A minibinder for the ribonuclease P protein component of Acidimicrobiia

The binder covered a surface of the ribonuclease P protein component from Acidimicrobiia where a helix near the N-terminus lies beside a β-sheet. Aromatic and aliphatic side chains form a hydrophobic patch there, bordered by polar groups and many arginines.

Target sequence: MIWSIRERRAFEQLVRRGSRVRTTTLWCTYALDPAASPPRVAFSIGRAVGPAVVRNRVRRRLRAIVTQLELPPGWWLVGARPTVRKHTFDTLQGEVRSLMEQAR

Starting binder sequence: DKEEKKLKKKAKKIAKKAKKEYKKLKKNGEVYDEPYKYDPGDGDIEVEVYQMDDFIAVKVRIKGKNFVFTYDQ

Predicted starting complex, target first:
Amino acid sequence: MIWSIRERRAFEQLVRRGSRVRTTTLWCTYALDPAASPPRVAFSIGRAVGPAVVRNRVRRRLRAIVTQLELPPGWWLVGARPTVRKHTFDTLQGEVRSLMEQAR
Amino acid sequence: DKEEKKLKKKAKKIAKKAKKEYKKLKKNGEVYDEPYKYDPGDGDIEVEVYQMDDFIAVKVRIKGKNFVFTYDQ
């Protein structure tokens, strides 16, 4: 289970103070916080990825993956580089798993 | 304190410029990486632009301090 980051100020604090990890296609800014359970997640999928239908598909895939893999309690901003549109679901899942292992 | 307030004002001016440049590049389809790294013309200042669904965020790092500003689309 995950929650969205709903408040602008919470997002600002995450970007201001969070730690960075990345893979070939994904990047992530995060802050671990035992009190933030379920984990709070936002996605950054820019226009360079493609039209809205493509961006929505990528967002849905990433949301499903982070929900399934059960991110640690905390605040998570997950972004994608334009090459993400070329990847399969399984490749994206592997990259998210790698982000989680780096964030430990 | 006084120094942090001065830096925040400087960061805000830079963030507005970065926002304008990012929006221009985005309109022209010329954003090739994200977060977008904006060059403020000062090698000691780092600027990144983050695209969200209904706003953008600009992070400015000056003298080891981070300032973040958000702008509606």

In the starting model, the binder's strands lay across target Phe11, Val15, Trp27 and Leu77, while its acidic side chains paired with target Arg8, Arg16, Arg20 and Arg59. All structures and outcomes described here were computed, and none was measured in an assay. Each trial was made on, and compared with, the best design up to that point, called the parent sequence.

Trial 1. With M52Q, in the binder's first strand, predicted binding was improved. Methionine had rested against target Phe11, Ser44 and Leu77; glutamine kept the Phe11 contact and formed a hydrogen bond to the backbone of target Phe43. An amide may suit this spot because it can satisfy a backbone polar group while its methylenes cover the ring. Other contacts shifted too, including loss of the salt bridge from binder Asp53 to target Arg59. The replacement was carried forward.

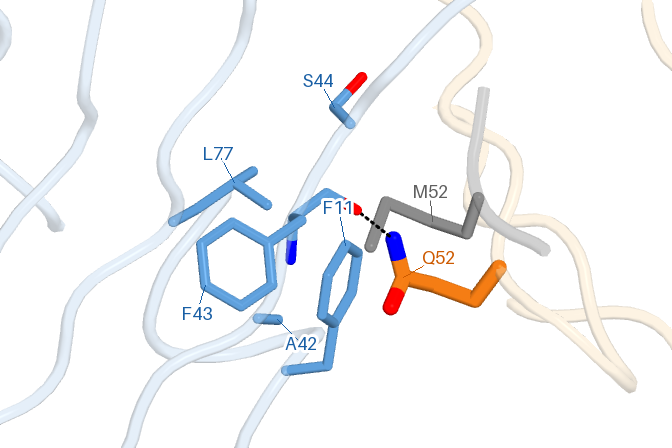
M52Q is shown with the old side chain in gray, the new one in orange, and target Phe11, Ala42, Phe43, Ser44 and Leu77 in blue. Throughout, dashed lines are the polar contacts of just the one model drawn; the description keeps to bonds found in a majority of the models.

Trial 2. K6R, in the binder's helix, left predicted binding unchanged. Neither lysine nor arginine made lasting contact with the target, and the positive charge was conserved. A hydrogen bond appeared elsewhere, between binder Tyr50 and target Arg20, without evident benefit. The parent sequence was retained.

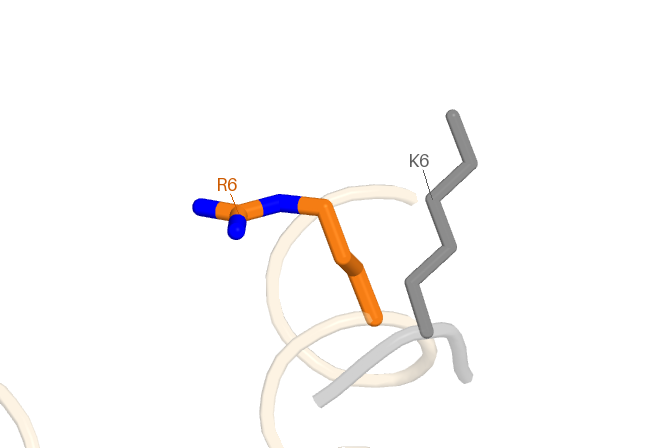
K6R is shown on the binder, with no target residue near enough to draw.

Trial 3. After the loop replacements D1S/D33G, predicted binding was about the same. Binder position 1 had no stable contact in either form. Glycine gave up the contact that binder Asp33 had made with target Pro82, and neighboring Tyr32 lost its hold on target Arg47 and Ala48. These loop contacts were perhaps of little value, or were offset by a new one between binder Glu34 and target Ser44. Neither replacement was kept.

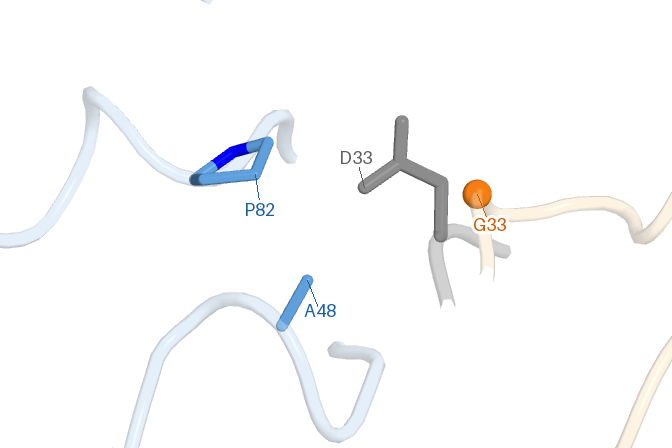
D33G is shown with target Ala48 and Pro82.

Trial 4. D54E/K59M, in a loop and the second strand, made no appreciable difference to predicted binding. Binder Asp54 had formed a backbone-mediated hydrogen bond with target Arg8, which glutamate only grazed. Methionine at 59 still lay against target Val15 but could not reproduce lysine's hydrogen bond to its backbone. The nonpolar part of that side chain may have been sufficient, although the paired change left this uncertain. The parent sequence stood.

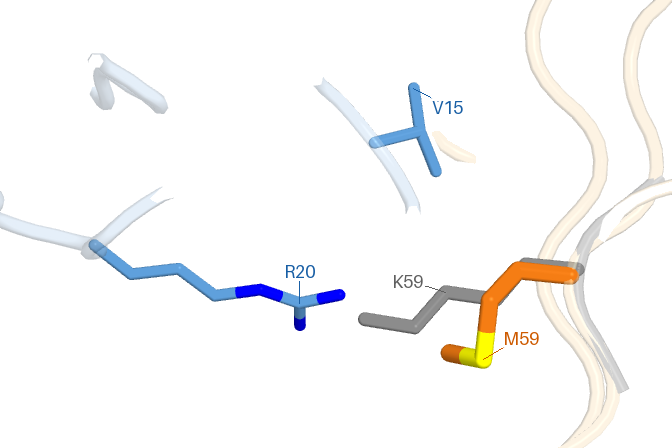
K59M is shown beside target Val15 and Arg20.

Trial 5. When E30I was made in a binder loop, predicted binding was unchanged. Glutamate had only brushed target Arg47, and isoleucine found no regular partner. There was apparently neither a useful charge pair to lose nor a hydrophobic surface within reach. The replacement was set aside.

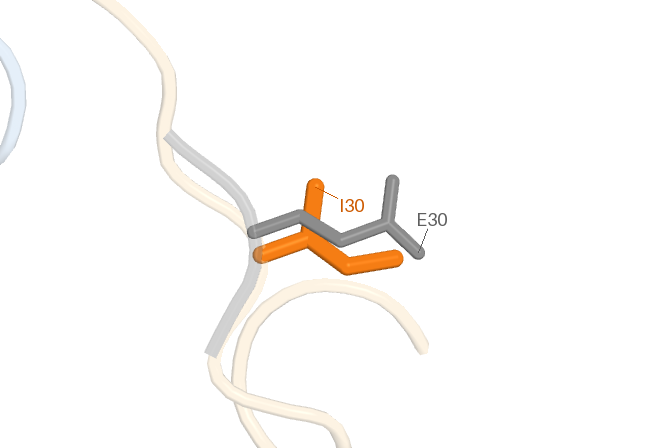
E30I is shown without target residues, none being close enough to draw.

Trial 6. Y32T/T70S, in a loop and the third strand, improved predicted binding. Binder Thr70 had simply leaned on target Glu12, whereas serine lay against both Arg8 and Glu12 and formed hydrogen bonds with them. At binder position 32, threonine gave up tyrosine's packing with target Arg47 and its backbone hydrogen bond to Ala48, leaving only light contact with Ala48 and Pro82. Binder Gln51 also gained hydrogen bonds to target Ser44, and binder Gln52 bonded to the backbone of target Ile5. The smaller serine may have let the strand settle against the target helix, but neither replacement was tested alone. Both entered the parent sequence.

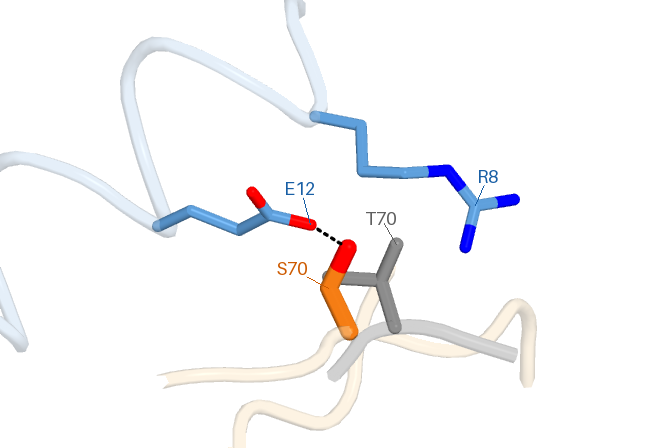
T70S is shown with target Arg8 and Glu12.

Trial 7. With Y50W, in the first strand, predicted binding was reduced. Tyrosine had fitted against target Val15, Trp27 and Leu77, and tryptophan kept these partners while also reaching Arg20 and Thr29. However, hydrogen bonds were lost from binder Gln52 to target Ile5 and from binder Ser70 to target Glu12. The larger ring may have disturbed the seating of the sheet, so that broader contact gave a poorer fit. Tyrosine was retained.

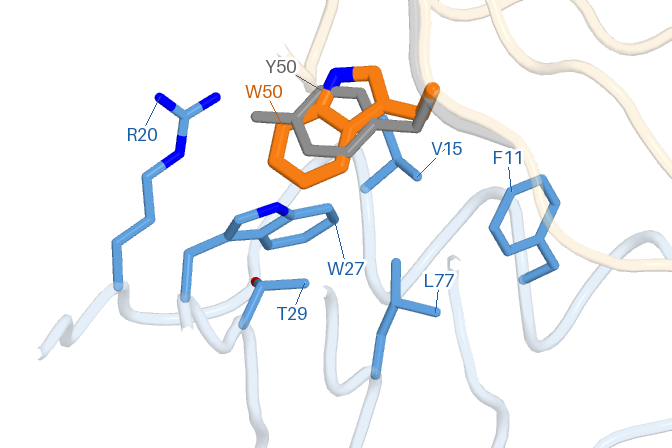
Y50W is shown among target Phe11, Val15, Arg20, Trp27, Thr29 and Leu77.

Trial 8. Y71W, in the third strand, left predicted binding essentially as it was. Both rings made only glancing contact with target Arg8. Side chains alternate between the faces of a strand, so this one probably pointed largely away from the interface. The hydrogen bonds lost in trial 7 were lost here too, suggesting that their loss alone did not explain that earlier result. The replacement was not adopted.

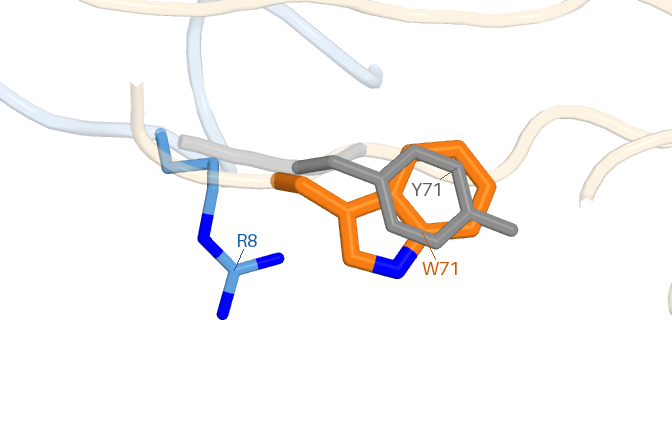
Y71W is shown with target Arg8.

Trial 9. The loop replacement T32L reduced predicted binding. Threonine had lightly touched target Ala48 and Pro82, and leucine skimmed only Ala48. Binder Val31 gained contact with target Ala48, while binder Glu34 lost a hydrogen bond to target Ser44. A shift in the loop is possible, but these small differences did not clearly explain the outcome. Threonine stayed.

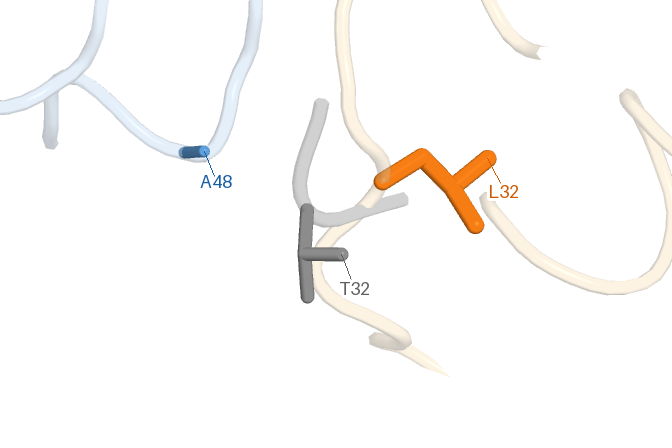
T32L is shown near target Ala48.

Trial 10. After A57V, in the second strand, predicted binding was greatly reduced. Valine met the same target residues as alanine, Phe11 and Val15, but polar links elsewhere gave way: binder Gln51 and Gln52 lost hydrogen bonds to target Ser44 and Ile5. The salt bridge from binder Asp53 to target Arg59, present again in the parent sequence, also broke. The added methyl groups probably wedged apart surfaces that had room only for a small residue. Alanine was kept.

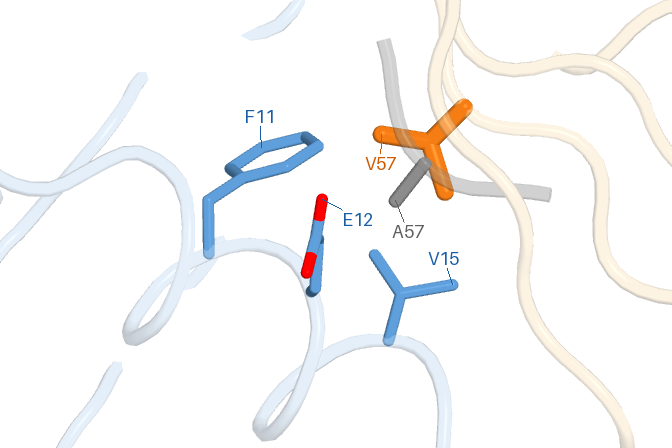
A57V is shown with target Phe11, Glu12 and Val15.

Trial 11. S70E, in the third strand, reduced predicted binding sharply. Serine's hydrogen bonds with target Arg8 and Glu12 disappeared, and glutamate merely lay against Arg8 without forming a salt bridge. Its length and its charge, close to the acidic target Glu12, were both plausible causes. Even on an arginine-rich target, an added acid has to suit its immediate neighbors. The parent sequence kept serine.

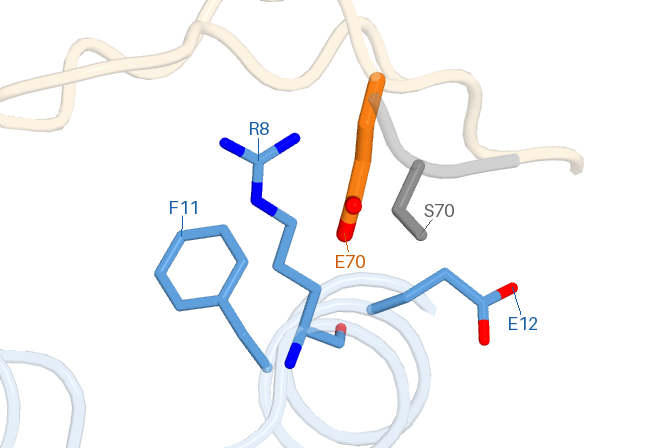
S70E is shown beside target Arg8, Phe11 and Glu12.

Trial 12. With E48Q, in the first strand, predicted binding was unchanged. The salt bridge to target Arg20 gave way to marginal contact from the neutral amide. This ion pair seemingly contributed little, as often happens where water competes for charged groups. Glutamate remained in the parent sequence.

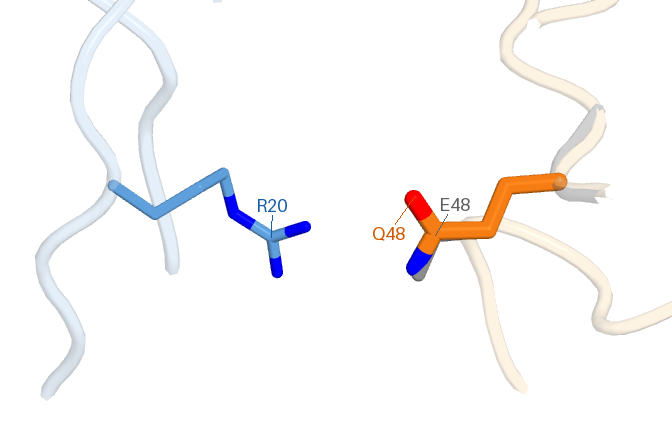
E48Q is shown with target Arg20.

Trial 13. When K26R was made in the binder's helix, predicted binding was improved. Lysine had lain against target Arg47 and made a backbone-mediated hydrogen bond with it. Arginine kept the packing, lost that bond and placed its positive charge near that of Arg47. Guanidinium groups can stack despite their like charges, which might have helped, but the contacts offered no firm explanation. The replacement was carried forward.

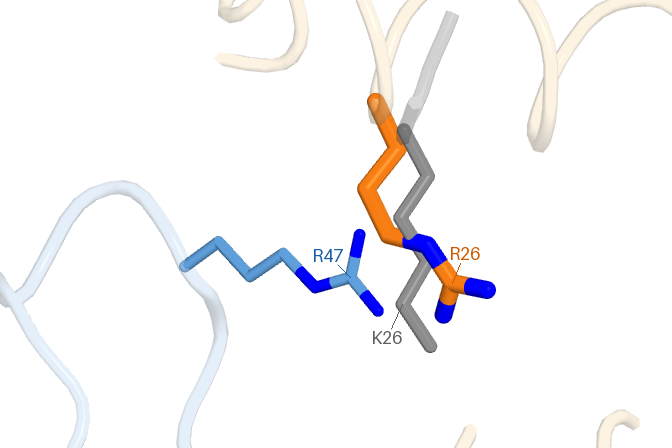
K26R is shown next to target Arg47.

Trial 14. R26K/K65R, in the helix and the third strand, reduced predicted binding. The restored lysine still touched target Arg47, and binder position 65 had no persistent target contact with either side chain. Taken with trial 13, this pointed to the loss of binder Arg26 as the likelier cause. Neither replacement was kept.

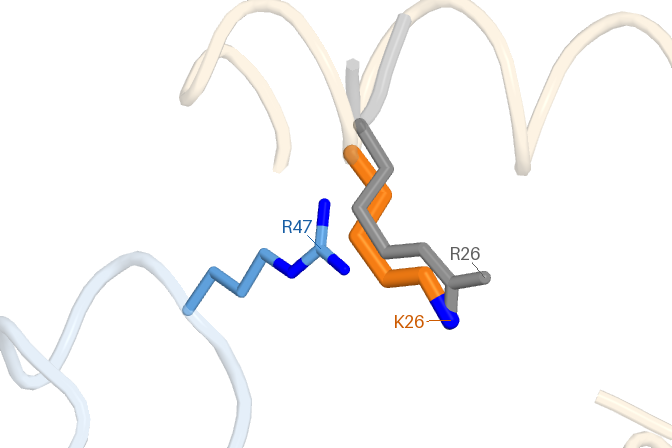
R26K is shown with target Arg47.

Trial 15. With F55V, in the second strand, predicted binding was strongly reduced. Phenylalanine had spread across target Glu7, Arg8 and Phe11, whereas valine reached only Phe11. Binder Ala57 also lost contact with target Val15, and binder Gln51 lost a hydrogen bond to target Ser44. Hydrophobic character alone appeared insufficient; the reach and flat face of the ring were probably needed to cover this end of the target helix. Phenylalanine was retained.

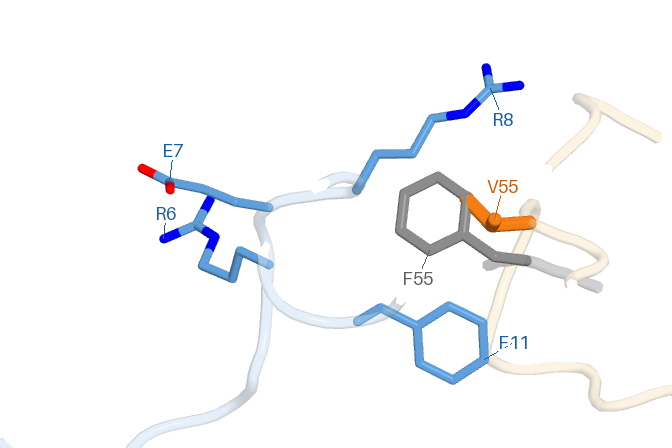
F55V is shown among target Arg6, Glu7, Arg8 and Phe11.

Trial 16. D53I, in the loop between the first and second strands, brought a large reduction in predicted binding. Aspartate had formed a salt bridge with target Arg59, while isoleucine found no stable partner, and binder Gln51 lost its hydrogen bonds to target Ser44. Since trial 1 had tolerated loss of the same bridge, charge pairing was probably only part of the cause. Aspartate also suits tight turns, which a β-branched residue can distort. The replacement was discarded.

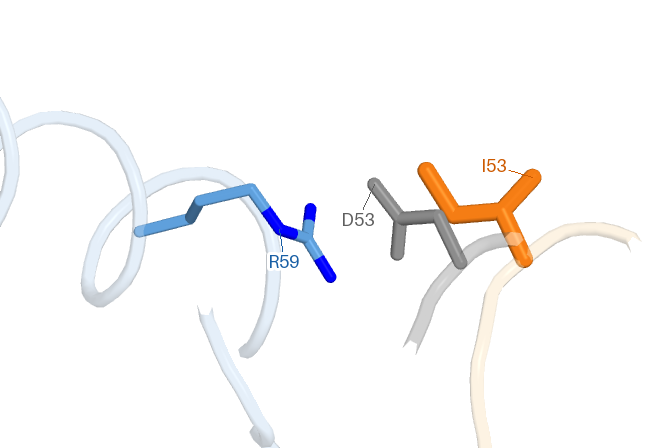
D53I is shown with target Arg59.

The best design overall came from trial 13 and carried K26R/Y32T/M52Q/T70S. Its predicted binding was greatly improved over that of the starting design, and its interface was modelled with confidence.

Final binder sequence: DKEEKKLKKKAKKIAKKAKKEYKKLRKNGEVTDEPYKYDPGDGDIEVEVYQQDDFIAVKVRIKGKNFVFSYDQ

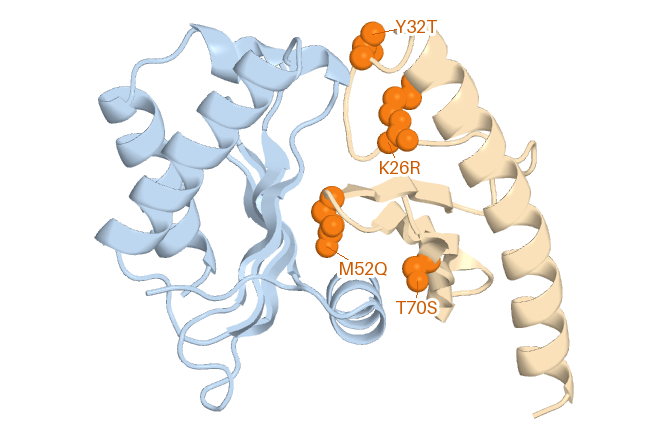
The whole final complex is shown with the target in pale blue, the binder in pale orange, and side chains that differ from the start as orange spheres.

For this target, the predictions favored a binder sheet whose side chains were closely sized to the patch around target Phe11 and Val15. On the binder, that meant an aromatic ring at 55, a residue as small as alanine at 57, and tyrosine in preference to tryptophan at 50. Around this core they favored polar binder residues: glutamine at 52, aspartate at 53 opposite target Arg59, and arginine at 26 beside target Arg47. Serine at 70, facing target Arg8 and Glu12, was favored jointly with threonine at 32.

The replacements tried at binder positions 1, 6, 30, 33, 48, 54, 59 and 71 made little difference. The predictions argued against added bulk at 50 or 57, valine at 55, leucine at 32, isoleucine at 53 and glutamate at 70. Every large reduction was accompanied by lost hydrogen bonding between binder Gln51 and target Ser44, so that contact may be a useful sign of a well-seated sheet.